The site on the ARID domain of human AT-rich interactive domain-containing protein 5B posed a mixed chemical problem. Its loops presented aromatic side chains beside exposed backbone, and adjoining helices added polar and basic groups, so a binder had to cover nonpolar surface while satisfying hydrogen bonds.

Target sequence: RADEQAFLVALYKYMKERKTPIERIPYLGFKQINLWTMFQAAQKLGGYETITARRQWKHIYDELGGNPGSTSAATCTRRHYERLILPYERFIK

Starting nanobody (VHH): QLQLVESGGGLVQAGGSMRLSCAASRNIIDFEMGWHRQAPGKQRELVAKIRGGVTNYADSVKGRFTISRDNTKNTVYLQMNSLKVEDTAVYYCAASDQERGLLYWGQGTQVTVSS

Folding the sequences together gives this model.
Amino acid sequence: RADEQAFLVALYKYMKERKTPIERIPYLGFKQINLWTMFQAAQKLGGYETITARRQWKHIYDELGGNPGSTSAATCTRRHYERLILPYERFIK
Amino acid sequence: QLQLVESGGGLVQAGGSMRLSCAASRNIIDFEMGWHRQAPGKQRELVAKIRGGVTNYADSVKGRFTISRDNTKNTVYLQMNSLKVEDTAVYYCAASDQERGLLYWGQGTQVTVSS
């Protein structure tokens, strides 16, 4: 899809220029993270700071298709976002 | 790196039983372990998973298949009972390190159920 492709190009370019290139896309459980879905879900919830303050990282995990019953679901999802997307989120604000 | 090697597959008659093993190259206590299968012409599907003693199964295998692990041997098992022809597939062991976002696969073992 055009919007997803444009997002990925911009994200990868920015992270490379920042000297923190995205070298692989992580998995949550047995599903690979869709970075566009992750970003879109985060934007709908008001972005990184709002999600963290409201303790809503589990909602992002569930939208990404994470395995049910994970006790580290919110923490792992937040940490992946921090590494892969957050610098870009802050850049485009 | 984590290497996973499946064994125990083969030919079995419908109604029979078979036990698959997945040997890991190192400690797997912190991993979510799973068995997936892929029949010819179909997508790979999750069959069973285990993390911290908690198990989950696909509806198609509930009551017939049991996943278990032996942490002292770094091994995961799939006990398959009451096998059906539709269980015929290549079975793959998977290990998920959710914190690092890493997913490892074995090379698979063939299970063929004959009528």
């Amino acid at each position: 899809r055009a919007d997803e492709q444009a997002f990925l190009v911009a994200l990868y370019k920015y992270m490379k220029e920042r000297k923190t290139p995205i070298e692989r896309i992580p998995y949550l459980g047995f599903k690979q993270i869709n970075l566009w879905t992750m970003f879109q879900a985060a934007q709908k919830l008001g972005g990184y700071e709002t999600i963290t303050a409201r303790r809503q990282w589990k909602h992002i995990y569930d939208e990404l298709g994470g395995n049910p019953g994970s006790t580290s679901a919110a923490t792992c999802t937040r940490r992946h976002y921090e590494r892969l997307i957050l610098p870009y989120e802050r850049f485009i604000k | 790196q984590l290497q996973l090697v499946e064994s125990g597959g083969g030919l079995v008659q419908a109604g029979g039983s078979m036990r698959l093993s997945c040997a890991a190259s190192r400690n797997i206590i912190d991993f979510e372990m799973g068995w997936h299968r892929q029949a010819p012409g179909k997508q790979r599907e999750l069959v069973a998973k285990i993390r911290g003693g908690v198990t989950n199964y696909a509806d198609s295998v509930k009551g017939r298949f049991t996943i278990s692990r032996d942490n002292t041997k770094n091994t995961v098992y799939l006990q398959m009972n009451s096998l059906k022809v539709e269980d015929t597939a290549v079975y793959y062991c998977a290990a998920s390190d959710q914190e690092r976002g890493l997913l490892y696969w074995g090379q698979g073992t063939q299970v063929t159920v004959s009528s």

All structures and mutation effects were inferred from computational predictions, and none was measured. Numbering is sequential along each chain and follows no antibody scheme.

In the starting model, the binder's CDR3 ran along target R24 to F30 and reached target Y61, C76, R79 and H80. Binder E32, H36, L46, K49, A94, S96 and L103 surrounded the target's F30 ring.

With M33L and Q98H, predicted binding held steady against the starting design, which remained the current lead. Binder position 33 only grazed target F30 with either side chain. Binder H98 kept the hydrogen bonds to target G29, S70 and H80 but lost contact with L28 and Y61.

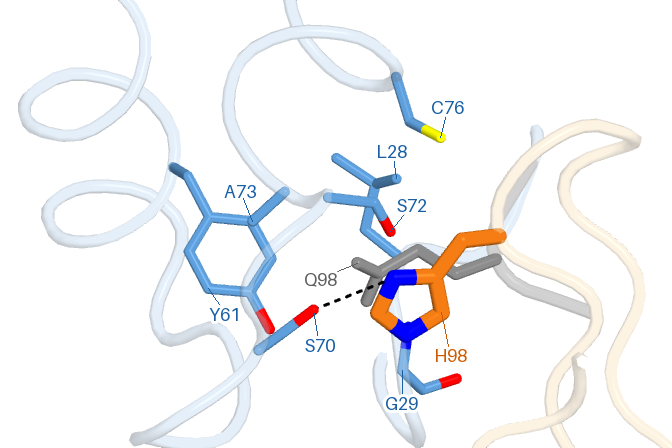
Binder Q98H is shown near target L28, G29, Y61 and S70, with the old side chain gray, the new one orange and target residues blue. Each close-up shows one of several predicted models, with close polar atoms joined by dashes; some don't hold up in repeat predictions, and the text doesn't count them.

Q98H alone left the modelled binder no more or less sticky and was not retained. Histidine preserved the hydrogen bond to the target's G29 backbone but gave up those to Y61 and S70. Binder R51 picked up target S70, which may have compensated.

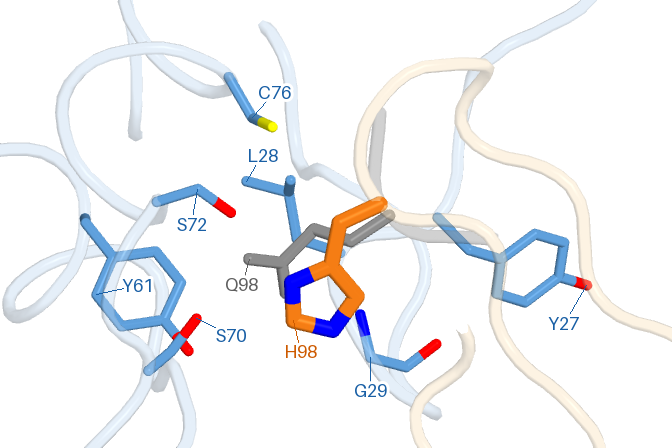
Binder Q98H is shown among target G29, Y61, S70 and C76.

The S96D, G101D design was predicted to be a severely impaired binder. Binder S96 and G101 had hydrogen-bonded to the target backbone at G29 and Y27, respectively. The mutant could not be placed reliably, so a poor fit of carboxylates against this loop was only a possible explanation.

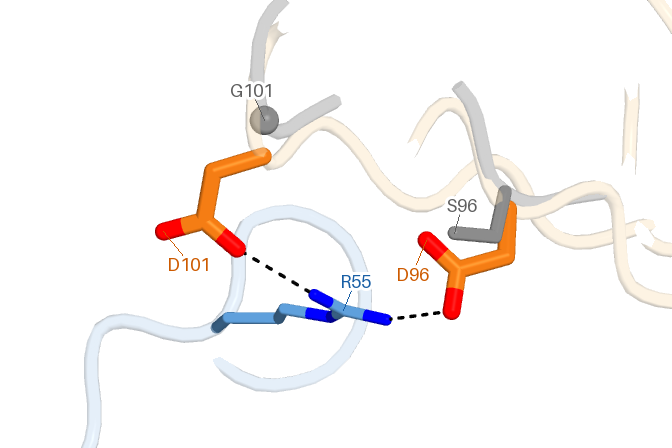
Binder S96D and G101D are shown with target R55, with the old binder laid onto the new pose.

Relative to the current lead, Q98H with L103G seemed to disfavor complex formation, and the predicted binding mode was uncertain. Since Q98H alone had been neutral, the likely cause was removal of the leucine that lay against target Y27 and F30.

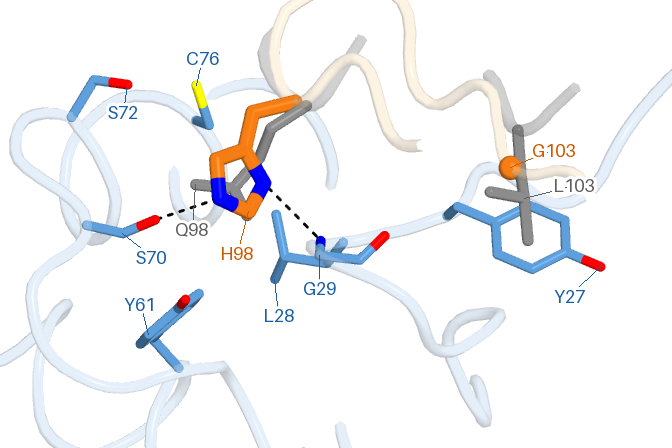
Binder Q98H and L103G are shown with target Y27, G29 and Y61.

The L103F mutation greatly compromised predicted affinity. No dependable arrangement emerged, but a rigid ring may have been too bulky for the space that leucine filled beside target Y27 and F30.

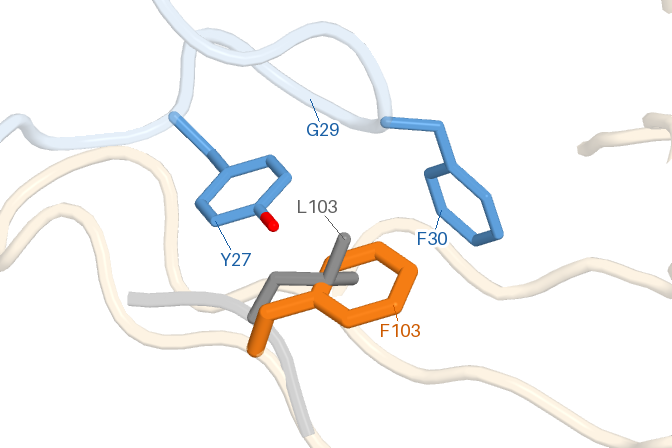
Binder L103F is shown beside target Y27, G29 and F30.

With Q98Y and L102Q, computed binding improved greatly, and this design became the current lead. Binder Y98 kept a hydrogen bond to target Y61 and traded those to G29 and S70 for packing against G29 and A73. Binder Q102 largely released the leucine's contact with target R24. Broader aromatic packing may have helped, although the two mutations were not separated.

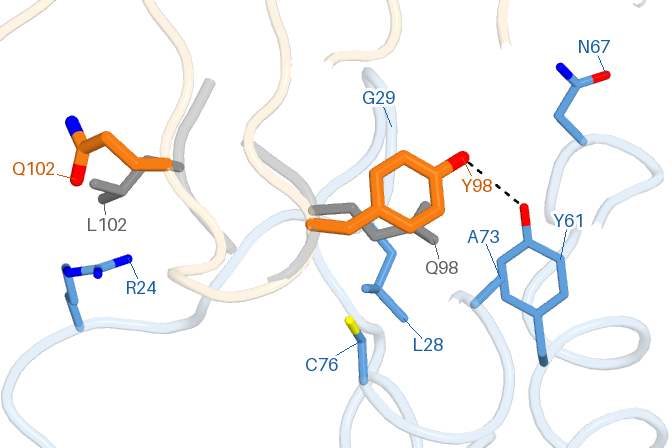
Binder Q98Y and L102Q are shown with target R24, G29, Y61 and A73.

R51I with Y98H made the modelled binder stickier, and both were carried forward with Q102. Binder R51 had hydrogen-bonded to target S72, whereas isoleucine rested against N67, G69 and S70, suggesting that this loop suited a nonpolar neighbor. Binder H98 restored the hydrogen bond to the target's G29 backbone while still contacting L28, Y61 and C76.

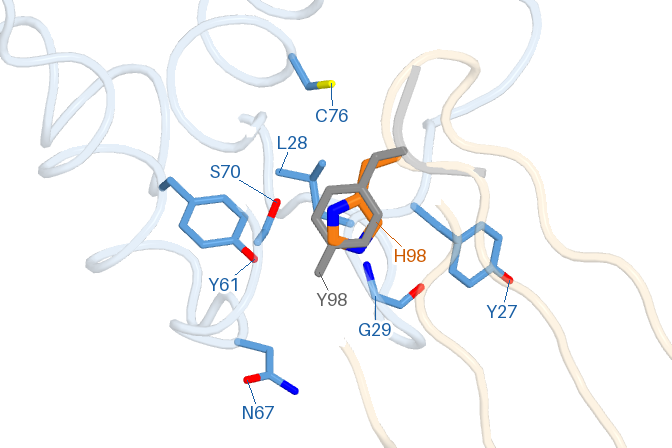
Binder Y98H is shown among target L28, G29, Y61 and C76.

For H98E with G101D, the computed verdict was a badly impaired binder. Binder D101 formed a salt bridge with target R24, but the glycine's main-chain hydrogen bonds were lost, as were the links from binder R100 to target R24 and binder E99 to target R79. Binder E98 bonded to target Y61 and S70 but lost H80. The new polar contacts apparently did not repay these losses.

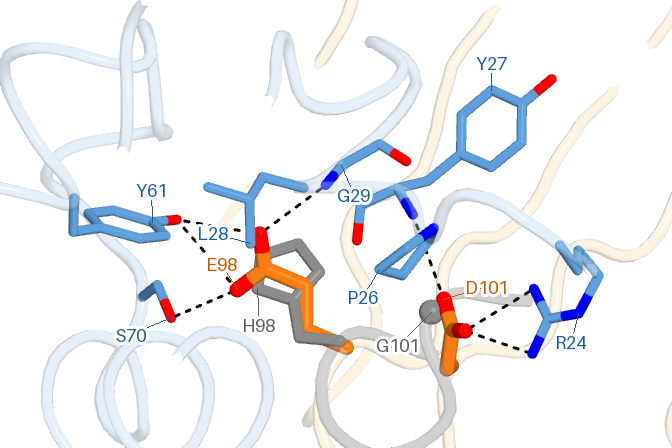
Binder H98E and G101D are shown with target R24, Y27, Y61 and S70.

Compared with the current lead, D97W was predicted to disfavor complex formation. The aspartate had only brushed target Y27, and tryptophan found no lasting partner. Binder H98 lost its packing against target G29 and binder E99 its salt bridge, suggesting an indirect effect on CDR3 shape.

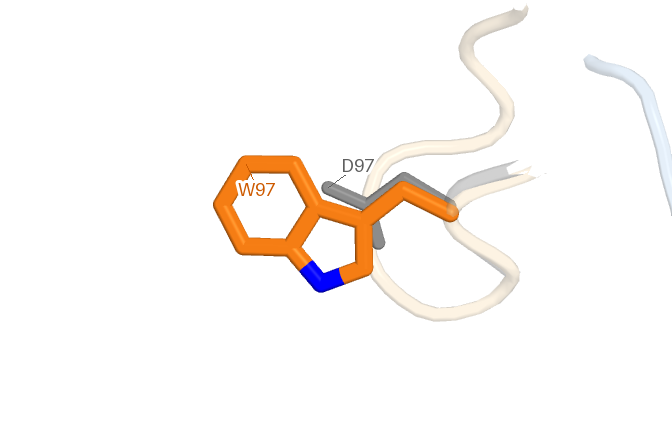
Binder D97W is shown with no target residue close enough to be drawn.

The H98L mutation reduced expected affinity. Leucine still touched target Y61 and C76 but lost L28 and could not hydrogen-bond to the G29 backbone, and the binder's E99 salt bridge disappeared. Hydrophobicity alone appeared insufficient here.

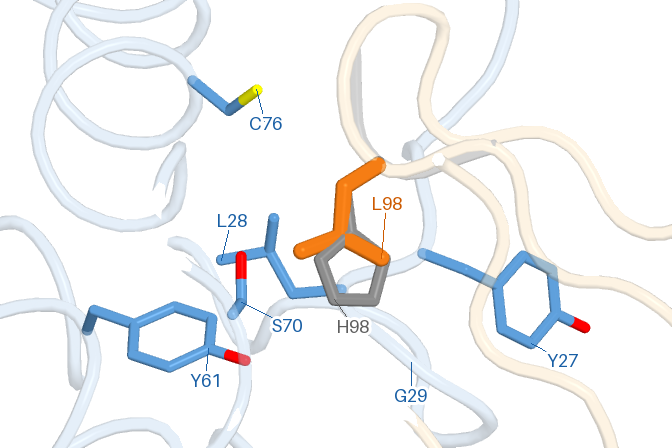
Binder H98L is shown among target L28, G29, Y61 and C76.

With I51S and L103V, predicted binding deteriorated. Serine scarcely reached target N67, G69 and S70, which isoleucine had covered, while valine kept contact with target Y27 and F30. Lost packing at binder position 51 was a plausible cause, though valine may have contributed.

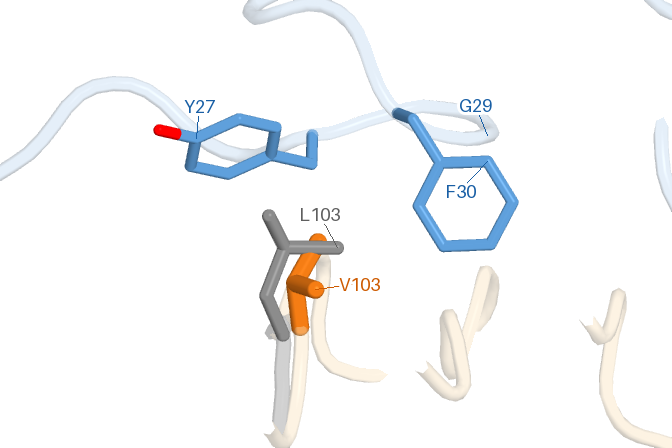
Binder L103V is shown beside target Y27, G29 and F30.

H98V with R100Y rendered the modelled binder less sticky. The short valine lost the histidine's hydrogen bonds and made only glancing contacts with target S70, S72 and C76. Binder Y100 kept the main-chain bond to target R24, so the visible losses centered on the valine.

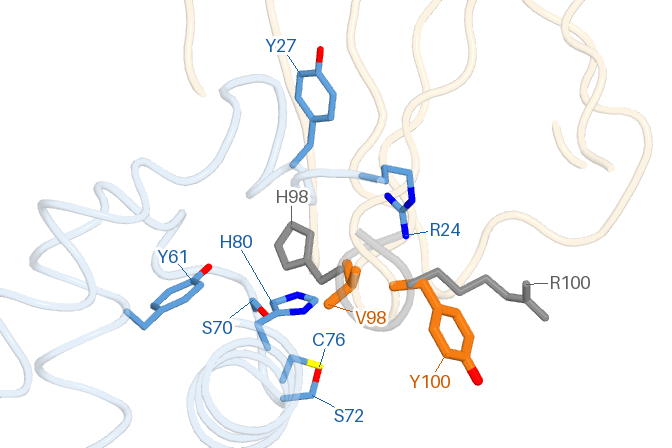
Binder H98V and R100Y are shown with target R24, S70, C76 and H80.

The H98Q, Q102L design was computed to be an equivalent binder, and the current lead was kept. Glutamine made less packing contact but hydrogen-bonded to target Y61, and binder position 102 stayed at the fringe of target R24. This design differed from the start only by R51I, implying that this mutation could supply much of the gain so far.

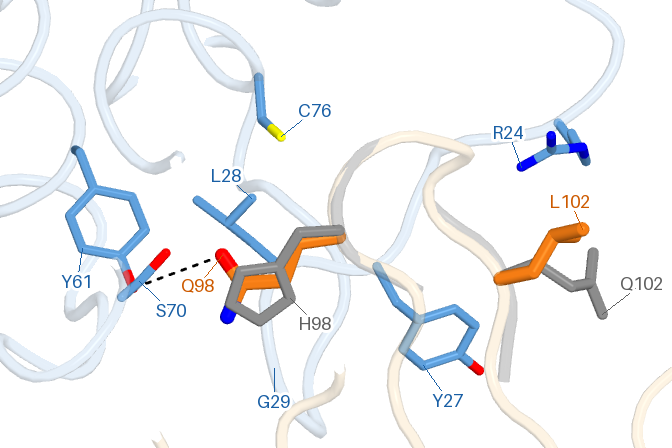
Binder H98Q and Q102L are shown with target R24, L28 and Y61.

Against the current lead, G101M with L103I strongly disfavored complex formation in the model. Methionine reached across target P26, Y27, L28, Y61, T77 and H80, and isoleucine kept contact with Y27 and F30. However, the binder shifted, separating its E32 from target N67 and its I51 from target G69. Added local contact seemed to come at the expense of overall fit.

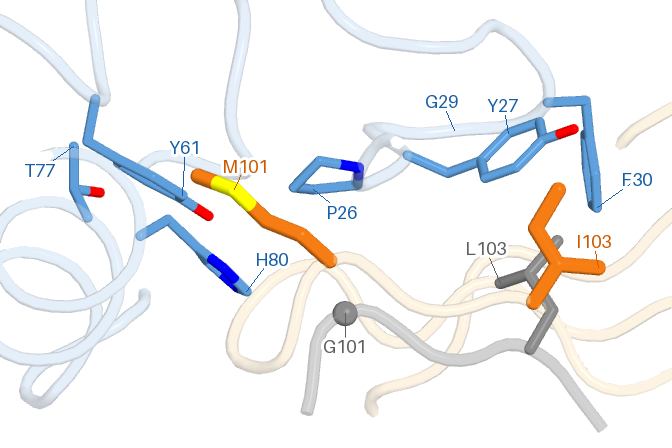
Binder G101M and L103I are shown with target P26, Y27, F30 and H80.

I51L with G101D sharply compromised predicted affinity. Leucine covered the same target residues as isoleucine, and aspartate again paired with target R24. The backbone-to-backbone bond with target Y27 was lost, and binder H98 withdrew from target L28, Y61 and C76.

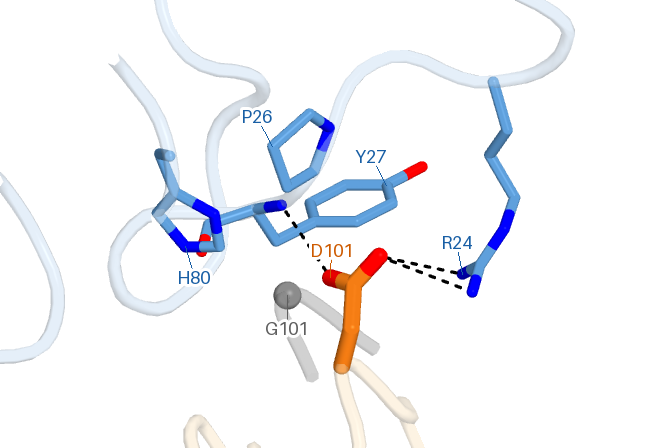
Binder G101D is shown near target R24, P26, Y27 and H80.

With D97Y and E99T, computed binding weakened. Tyrosine made no stable contact, threonine could not maintain the salt bridge to target R79, and binder R100 came close to the like-charged target R24. Either mutation could have been responsible.

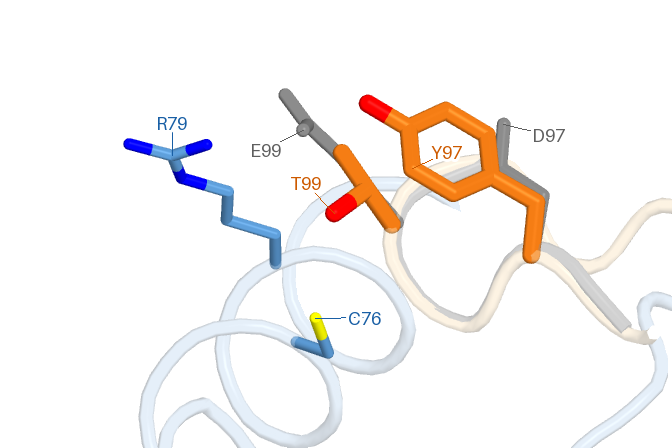
Binder D97Y and E99T are shown with target C76 and R79.

N56K left the modelled binder about as sticky as before and was not adopted. Lysine gave up a hydrogen bond to target N67 and only skimmed N67 and P68. The binder's E99 salt bridge also vanished, suggesting that its loss alone need not be costly.

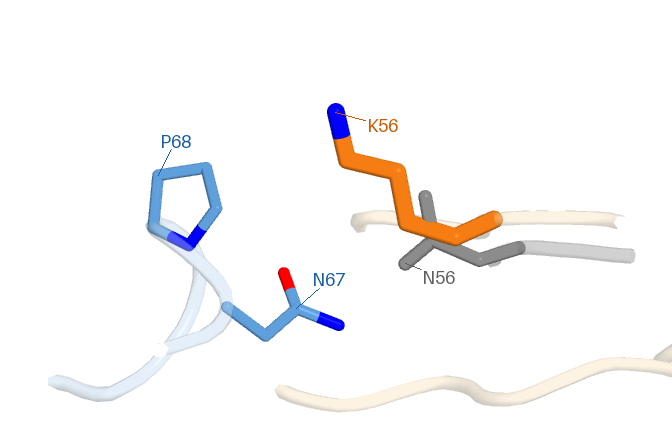
Binder N56K is shown beside target N67 and P68.

I51L alone was predicted to give an improved binder and became the current lead. Leucine retained contact with target N67, G69 and S70, while binder V54 gained N67 and P68, perhaps because the different branching let CDR2 settle against the loop. This result also implicated G101D in the earlier decline of the I51L, G101D design.

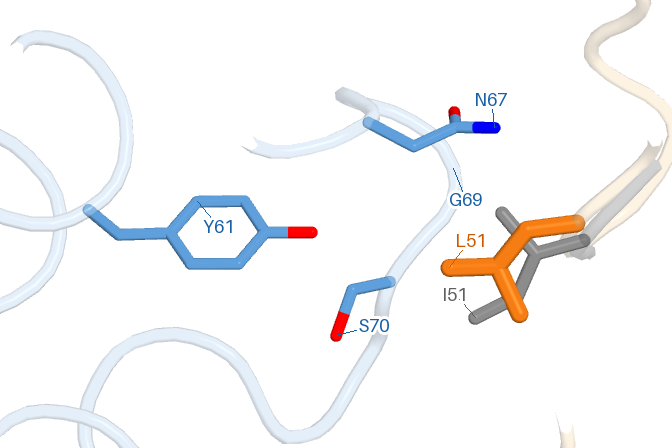
Binder I51L is shown with target N67, G69 and S70.

This design was the best overall. It carried R51L, Q98H and L102Q, had a confidently modelled interface, and was predicted to bind far better than the start.

Final sequence: QLQLVESGGGLVQAGGSMRLSCAASRNIIDFEMGWHRQAPGKQRELVAKILGGVTNYADSVKGRFTISRDNTKNTVYLQMNSLKVEDTAVYYCAASDHERGQLYWGQGTQVTVSS

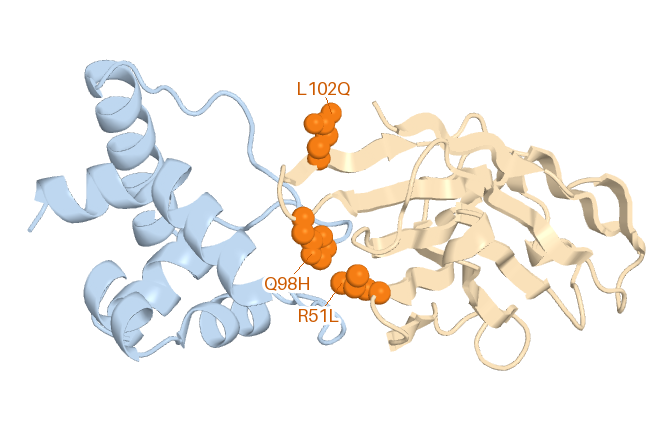
The final complex is shown with the target pale blue, the binder pale orange and the side chains that differ from the start as orange spheres.

The predictions favored a binder that enclosed target F30 with its E32, H36, K49, A94, S96 and L103, and that covered the target's N67 to S70 loop with an aliphatic residue at position 51, preferably leucine, supported by V54. Binder position 98 suited histidine, glutamine or tyrosine, which can both pack and donate a hydrogen bond, whereas designs with leucine, valine or glutamate fared worse. Binder G101 paired its backbone with target Y27, and binder E99 offered a salt bridge to target R79 that appeared less critical.

The predictions argued against replacing binder G101 or L103, since every design that did so declined, although most carried a second mutation. They also disfavored large aromatics at binder position 97. Neither a new salt bridge nor extra packing was favored when it came with disruption of the existing fit along the target's loops.